Side-chain preferences of an antibody Fv modelled against a bacterial helix-turn-helix protein

The target is a bacterial helix-turn-helix conjugative transposon-like domain-containing protein, represented by this sequence: MAKDYGYPAYEKIVNASNGNEQAIKEILRFYDGYISKLCLRPFYHENGKVSMRIDEELKGEVQTELMKAMLKFEPKVK

The starting Fv, numbered sequentially along each chain, is: VH: QVQLVQSGAEVKKPGASVKVSCKAFGYTNGFVVIHWVRQAPGQGLEWVGWIFLISDITNYAQKFQGRVTMTRDTSISTAYMELSRLRSDDTAVYYCARPTESNSDKYIWGQGTMVTVSS VL: DIQMTQSPSSVSASVGDRVTIACRASESVSSDLNWYQQRPGKAPQLLIYAASSLHSGVPSRFSGSGSGTDFTLTINSLQPEDFATYYCQQYLYNPWTFGGGTKLEIK

Predicted starting complex, target first:
């Protein structure tokens, strides 16, 4: 079944840009599944079996950059 | 609706480099990656890597590690893929792809850029 | 890397036929499998995502099934516009990997 991620409401992104911790946490949680999948890699065992593993270093880097981008977001003037 | 428009066809000699661009038209946020995929004439599809649009974080296929560089310029909504030390088996159509705004299982593809490497 | 094995490599069929294309992954990819249609000189076009979900605008004669390692694309009542090459693609693991393609030709 396809997943519909949607986007966080614009207002929540604005709140995150102002340092609102709850907004930042909610946006990070919203993207966690997507980021985790971007960081999945096969791990090749000696017996020829393959297991799914998350590259935790890469995931941490992506999450850090997402948080930095939220804090640097500049709302557009209307 | 987002569209991805890629730069025009390129003809290169072995040993040269090529830089393909992928410009997004329409609104979308940058909290996603752009994937690059190539297809040699008469052949199947091969993943090159991805770049996280709001940063310089990249993830390259092992066979391209050391020869590919992906960059972006968020001010003009453009991603780039540069492939160096070209050889004839790099001849292919190069595509960019990104997820739709609402569903990460769906992808929008650019029209493709033909890169021909011949002496 | 996860190998995607697609069969048959080509098929000849008539309008109105039912055609089935198989895709097998070397390891489980859960339901993270897409099917694409590609016409000559064009970018691949998404048909099925998440193994069994129809992309918007795709006729209901297309269906996808399977999970884990074995997946099937079915075209019921083949139409003239369906003659193209079809690819499966897993997107669970990096790198993305694709089947070798199935060329569907008119008989």
């Amino acid at each position: 079944m396809a997943k519909d991620y949607g986007y966080p409401a614009y207002e929540k992104i604005v709140n995150a840009s102002n340092g609102n911790e709850q907004a930042i946490k909610e946006i990070l949680r919203f993207y966690d599944g997507y980021i985790s999948k971007l960081c999945l890699r096969p791990f090749y065992h000696e017996n020829g079996k393959v297991s799914m593993r998350i590259d935790e270093e890469l995931k941490g880097e992506v999450q850090t950059e997402l948080m930095k981008a939220m804090l640097k977001f500049e709302p557009k003037v209307k | 609706q987002v569209q991805l428009v890629q730069s025009g066809a390129e003809v290169k000699k072995p040993g040269a480099s090529v830089k393909v661009s992928c410009k997004a038209f329409g609104y979308t946020n940058g909290f996603v990656v752009i994937h690059w995929v190539r297809q040699a004439p008469g052949q199947g599809l091969e993943w090159v890597g991805w770049i996280f649009l709001i940063s310089d974080i990249t993830n390259y296929a092992q066979k391209f590690q050391g020869r590919v560089t992906m960059t972006r310029d968020t001010s003009i909504s453009t991603a780039y893929m540069e492939l160096s030390r070209l050889r004839s088996d790099d001849t292919a159509v190069y595509y960019c792809a990104r997820p739709t705004e609402s569903n990460s299982d769906k992808y929008i593809w650019g029209q493709g850029t033909m890169v021909t490497v011949s002496s | 890397d996860i190998q995607m094995t697609q069969s048959p490599s080509s098929v000849s069929a008539s309008v109105g036929d039912r055609v089935t294309i198989a895709c097998r992954a070397s390891e489980s990819v859960s339901s993270d499998l897409n099917w694409y249609q590609q016409r000559p000189g064009k970018a691949p076009q998404l048909l099925i995502y998440a193994a069994s979900s129809l992309h918007s605008g795709v006729p209901s004669r297309f269906s996808g099934s399977g999970s884990g390692t074995d997946f099937t694309l079915t075209i019921n009542s083949l139409q003239p516009e369906d003659f193209a090459t079809y690819y499966c693609q897993q997107y669970l693991y990096n790198p993305w990997t694709f089947g070798g393609g199935t060329k569907l030709e008119i008989k």

All structures and binding outcomes described here come from computation, not experiment.

The first candidate carries VH I54V, which shortens a CDR-H2 isoleucine resting against target A69. The mutation is predicted to be severely damaging, and the starting design remains the reference, meaning the best design so far. No reliable complex is obtained, and the original contact does not explain why one methyl group should matter so much in this background.

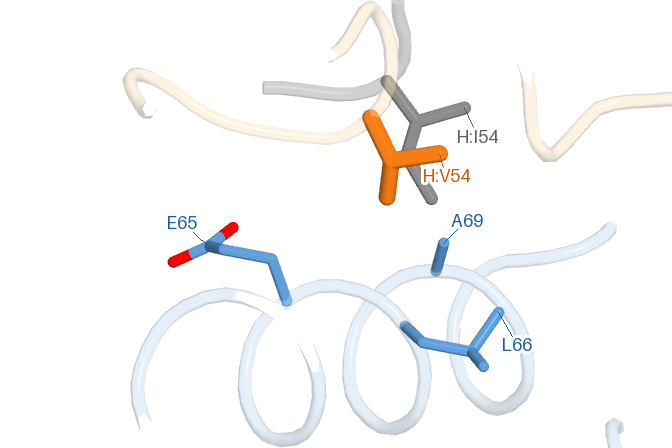
VH I54V is overlaid on the reference pose near target E65, L66 and A69, with the old side chain gray, the new one orange and target residues blue. Dashes in these pictures mark polar contacts in a single prediction; some don't hold up in repeat predictions, and the text doesn't count them.

VH F52Y/N59F alters a phenylalanine lying against target V62 and E65 and an asparagine hydrogen-bonded to target R41. This candidate is expected to be a much weaker binder and is set aside. Its placement on the target is uncertain. Burying a hydroxyl at VH 52 or exchanging a hydrogen bond for a bulky ring at VH 59 could each be responsible.

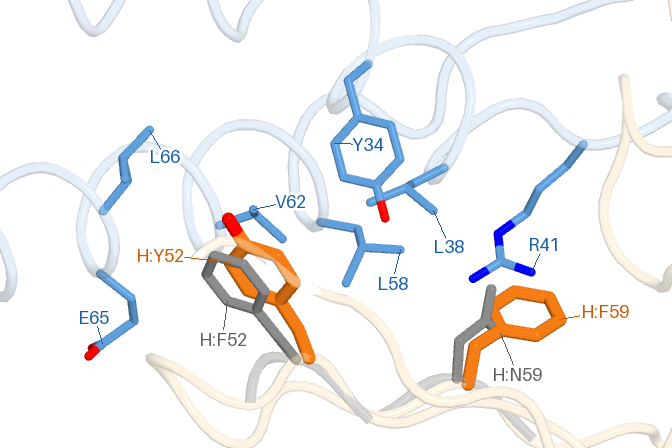
VH F52Y/N59F is overlaid on the reference pose beside target L38, R41, V62 and E65.

In CDR-H3, VH S102P replaces a serine that only grazes target residues K3 to G6. The mutation is predicted to be advantageous, and the candidate becomes the reference. The proline lies against target Y31 and Y34, while VH I54 loses target A69 and VH S104 loses target Y5. Proline restricts the backbone and pairs well with aromatic rings, so it may steady the loop against the two tyrosines.

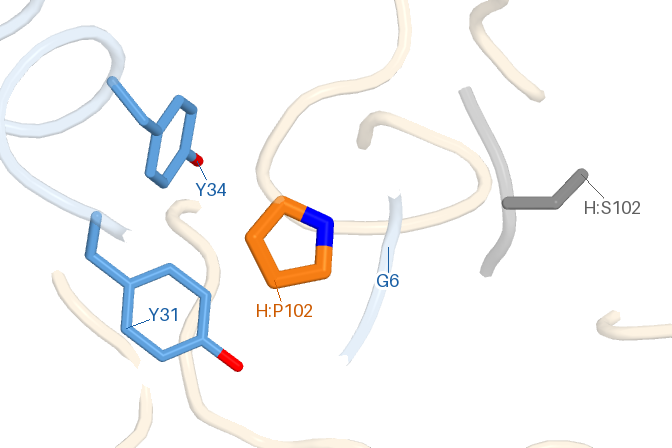
VH S102P is shown in the candidate's pose with target G6, Y31 and Y34.

VL Y91F removes the hydroxyl from a CDR-L3 tyrosine in marginal contact with target K37. It is predicted to be tolerated but brings no clear gain, so the reference stands. The phenylalanine settles against target K37, while VH Y27 loses its packing with target Y7, and the two changes may offset each other.

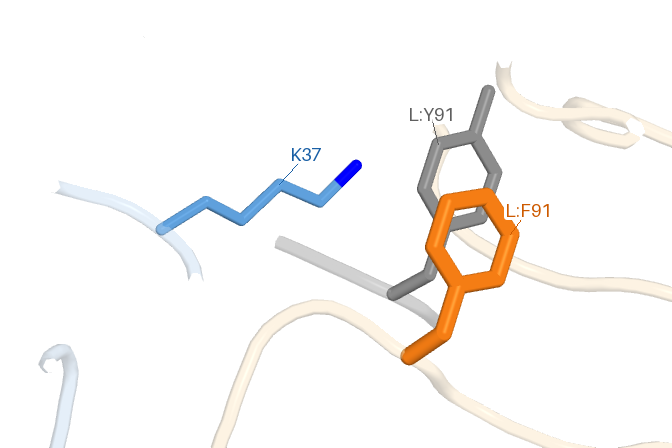
VL Y91F is shown beside target K37.

VH I57V/P102S trims an isoleucine that touches target E61, V62 and E65, and reverts the proline lying against target Y31 and Y34. A much weaker binder is expected, and neither mutation is kept. The model gives no dependable binding geometry. Losing the proline probably contributes, although the cost of the shorter side chain at VH 57 cannot be separated from it.

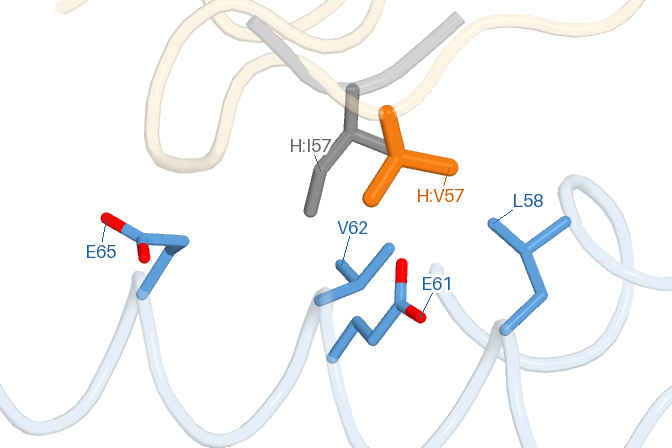
VH I57V is overlaid on the reference pose near target L58, E61, V62 and E65.

The same isoleucine, on target E61, V62 and E65, changes in VH I57Q, here paired with VL E27Q at a glutamate touching target V50. The pair is predicted to be damaging and is dropped. With no trustworthy complex to inspect, one plausible reading is that polar glutamine covers this helix surface less well than isoleucine, though the VL mutation may also contribute.

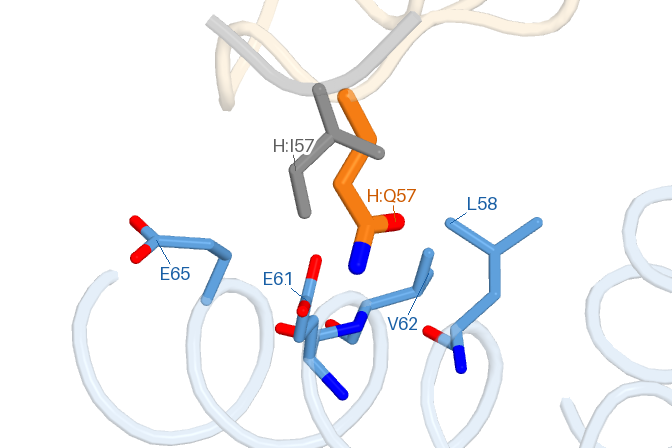
VH I57Q is overlaid on the reference pose near target L58, E61, V62 and E65.

VH V33W/P99L enlarges two residues at target Y34. The valine hydrogen-bonds to it through the backbone and also touches target L38, while the proline rests against the tyrosine. The combination is predicted to be highly damaging, leaving the reference unchanged. The Fv cannot be placed with confidence, perhaps because there is too little room around target Y34 for one or both larger side chains.

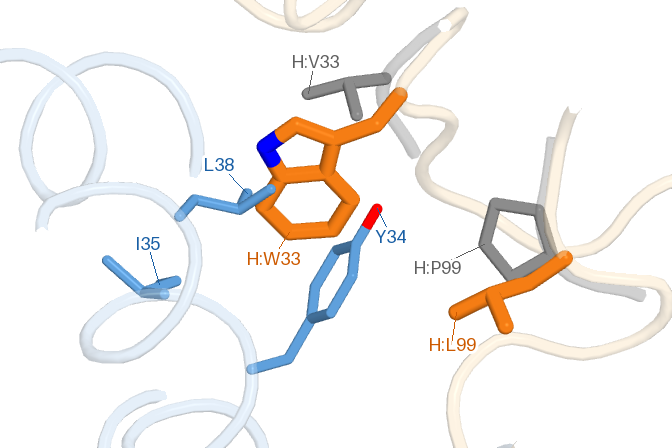
VH V33W/P99L is overlaid on the reference pose beside target Y34, I35 and L38.

VL E27L makes the CDR-L1 glutamate beside target V50 hydrophobic. The candidate is expected to be neither a stronger nor a weaker binder and is not adopted. Leucine reaches both V50 and M52 on a target strand, while VH N29 loses contact with target Y7. The charge at VL 27 thus appears dispensable.

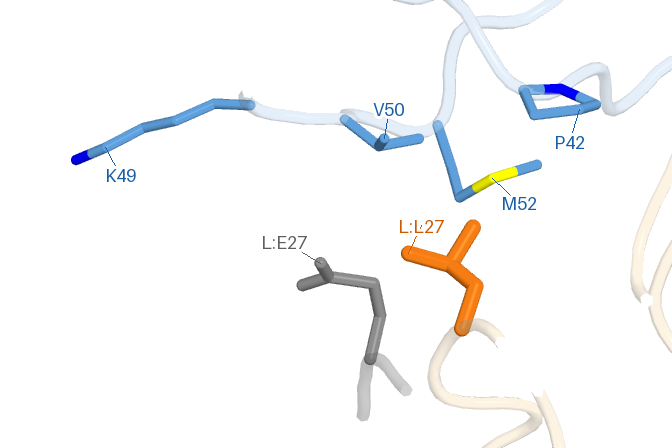
VL E27L is shown with target P42, K49, V50 and M52.

In CDR-H1, VH Y27T removes a tyrosine that both packs against target Y7 and hydrogen-bonds to it. This is predicted to be tolerated, and the reference is retained. Threonine makes no persistent contact with the target, which suggests that the tyrosine's interactions add little.

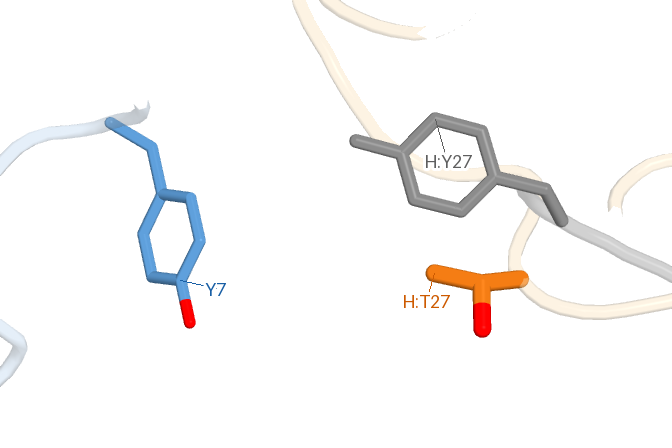
VH Y27T is shown beside target Y7.

VH F31M replaces a ring lodged among target Y31, L66 and A69. Binding is expected to be about as strong as before, and the phenylalanine stays. Methionine keeps the contacts with target Y31 and L66 but not A69, so a flexible hydrophobic side chain seems able to do most of the ring's work.

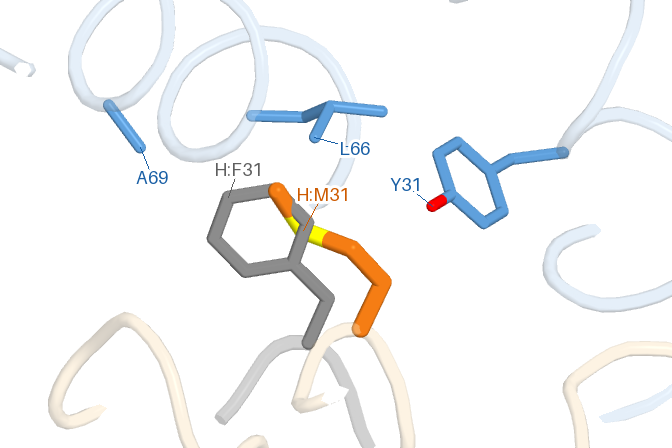
VH F31M is shown with target Y31, L66 and A69.

VH N29S shortens an asparagine that leans on target Y7. The mutation is predicted to be tolerated, without displacing the reference. Serine has no lasting contact with the target, implying that this position contributes little in the current arrangement of the loops.

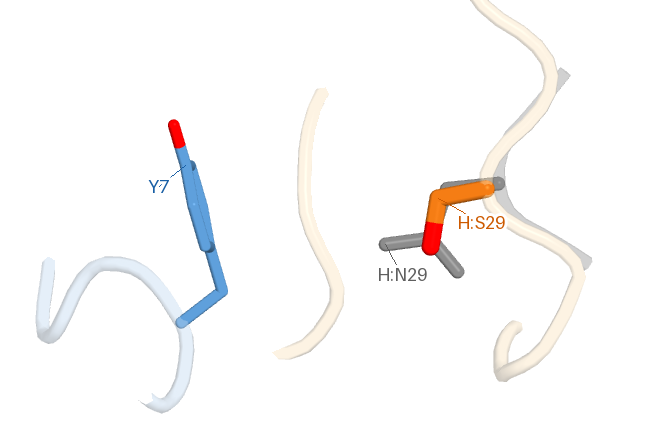
VH N29S is shown beside target Y7.

VH S104L changes a CDR-H3 serine that has no stable target contact in the reference. The candidate is expected to be a much stronger binder and takes over as the reference. Leucine nestles against target F30, Y31 and Y34, and covering this aromatic cluster is the likely source of the gain. Nearby contacts also shift. VH N29 gains hydrogen bonds with target Y7 and the backbone of P8 and touches I13, whereas VH P102 leaves target Y31 and Y34 and VH Y27 no longer lies against target Y7.

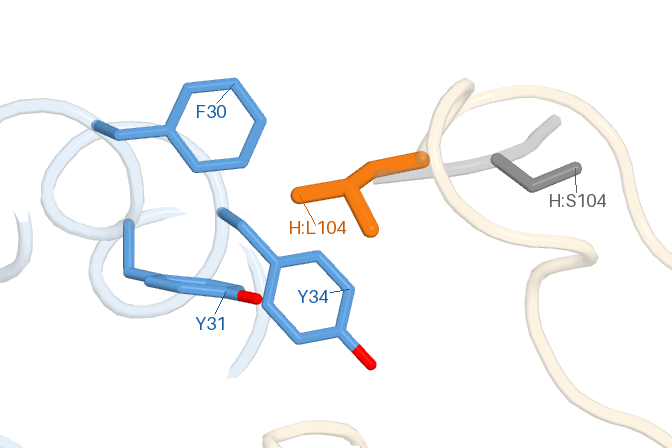
VH S104L is shown with target F30, Y31 and Y34.

VH V33A/I54V shrinks both the valine at target Y34 and L38 and the isoleucine that now touches target L66 and A69. Together the mutations are predicted to be advantageous, and both enter the reference. Alanine preserves the backbone hydrogen bond to target Y34 and the contact with L38, while the new valine retains target A69. VH F52 trades target E65 for L38, and VH E101 gains target Y31. Smaller side chains may let their neighbours settle closer, but neither mutation can be credited alone. Since VH I54V by itself is predicted to be severely damaging in the starting design, its effect appears to depend on context.

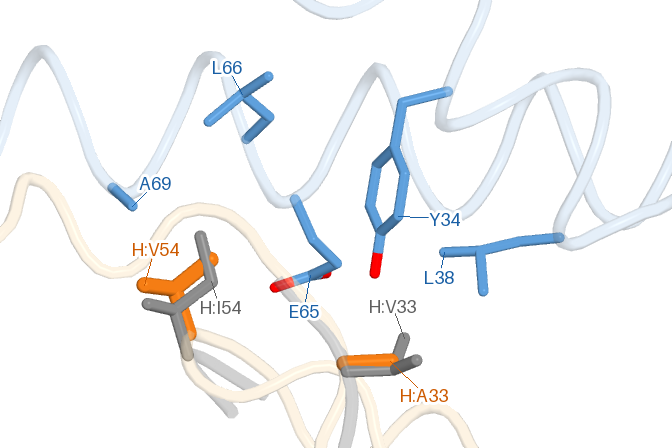
VH V33A/I54V is shown with target Y34, L38, E65, L66 and A69.

VH S55R/D105N replaces a serine against target E65 and an aspartate that forms a salt bridge with target K37. The result is expected to be a far weaker binder and is discarded. No convincing complex emerges. Although arginine could in principle pair with target E65, it may be too large here, and neutral asparagine cannot maintain the salt bridge. Either could account for the loss.

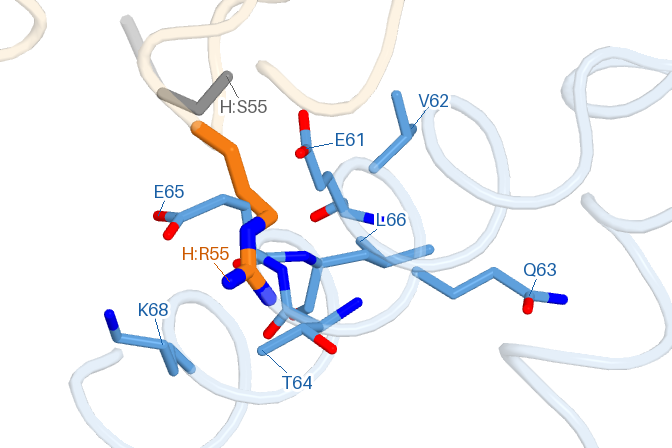
VH S55R is overlaid on the reference pose near target E61, T64, E65 and K68.

VH V54K is combined with VL N94L. The valine touches target A69, while the asparagine hydrogen-bonds to the backbone of target L38 and pairs its own backbone with that of target L40. These mutations are predicted to be strongly damaging and are not carried forward. The binding geometry is unresolved, but lysine would bring a charge to a nonpolar contact, and a leucine side chain cannot form hydrogen bonds.

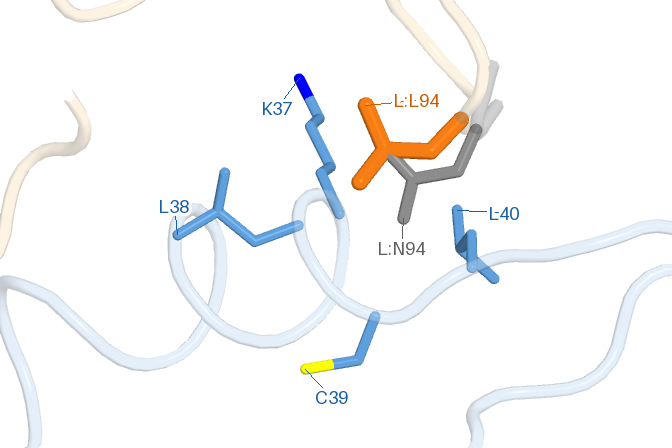
VL N94L is overlaid on the reference pose beside target K37, L38, C39 and L40.

VH E101F/Y107R exchanges a glutamate that touches target Y7 and Y31, hydrogen-bonding to the latter, and a tyrosine that only brushes target Y34. A much weaker binder is expected, so the reference holds. The model finds no reliable placement. Phenylalanine would forfeit the hydrogen bond, and the two mutations make CDR-H3 more positive, but their separate effects are unknown.

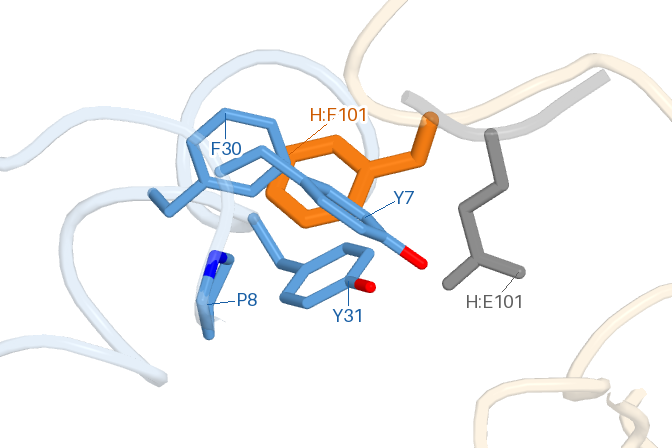
VH E101F is overlaid on the reference pose near target Y7, P8, F30 and Y31.

VH Y107V changes only the tyrosine at the edge of target Y34. It is predicted to be tolerated, with no advantage over the reference. Valine makes no consistent target contact, and VL N94 now packs against target L38 instead of hydrogen-bonding to its backbone. The ring at VH 107 therefore seems unnecessary.

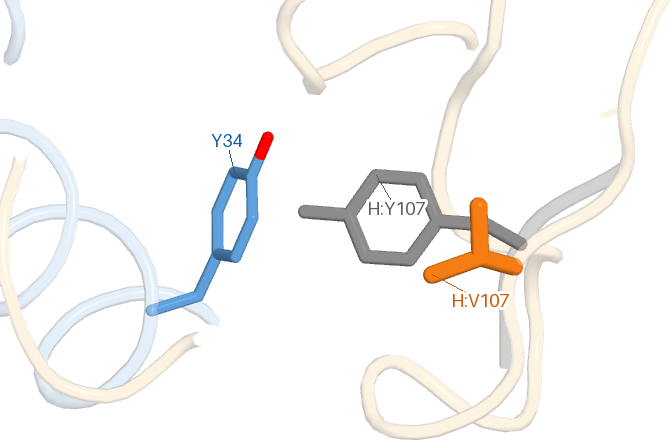
VH Y107V is shown beside target Y34.

The best design overall carries VH V33A/I54V/S102P/S104L with an unchanged VL. Its complex is modelled with confidence, and it is expected to be a much stronger binder than the starting Fv. Its sequence is: VH: QVQLVQSGAEVKKPGASVKVSCKAFGYTNGFVAIHWVRQAPGQGLEWVGWIFLVSDITNYAQKFQGRVTMTRDTSISTAYMELSRLRSDDTAVYYCARPTEPNLDKYIWGQGTMVTVSS VL: DIQMTQSPSSVSASVGDRVTIACRASESVSSDLNWYQQRPGKAPQLLIYAASSLHSGVPSRFSGSGSGTDFTLTINSLQPEDFATYYCQQYLYNPWTFGGGTKLEIK

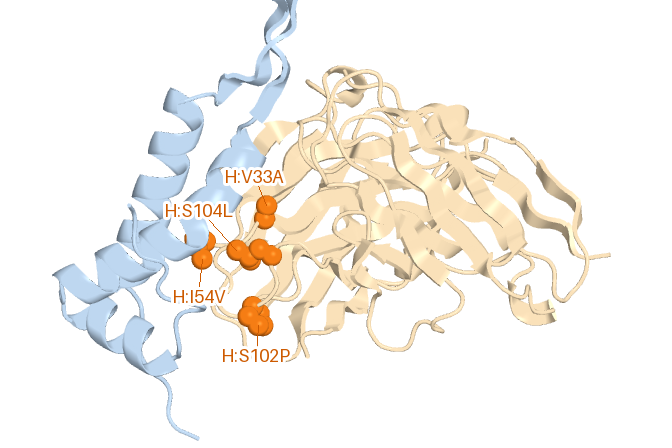
The whole complex is shown with the target pale blue, the Fv pale orange and the side chains of VH V33A/I54V/S102P/S104L as orange spheres.

The predictions chiefly favor nonpolar cover for target F30, Y31 and Y34. Leucine at VH 104 gives the largest gain from a single mutation, and proline at VH 102 also helps when introduced before it. Beside target Y34 and L38, they favor a small residue at VH 33 that keeps its backbone hydrogen bond. Hydrophobic VH F31, W50, F52, V54 and I57 cover the target helix from L58 to M70, with methionine tolerated at VH 31. The favored design also retains polar partners: VH D105 and VL D32 for target K37, VH E101 for target Y31, and VL N94 for the target backbone at L38 and L40.

The single mutations at VH 27, 29 and 107 and VL 27 and 91 make little predicted difference, although VH N29 is tested only before it gains its hydrogen bonds. The predictions argue against added bulk at VH 33 and 99, more polar or charged residues along CDR-H2, and removal of the polar partners. These cautions rest on paired mutations, so they apply more firmly to the combinations than to any one position.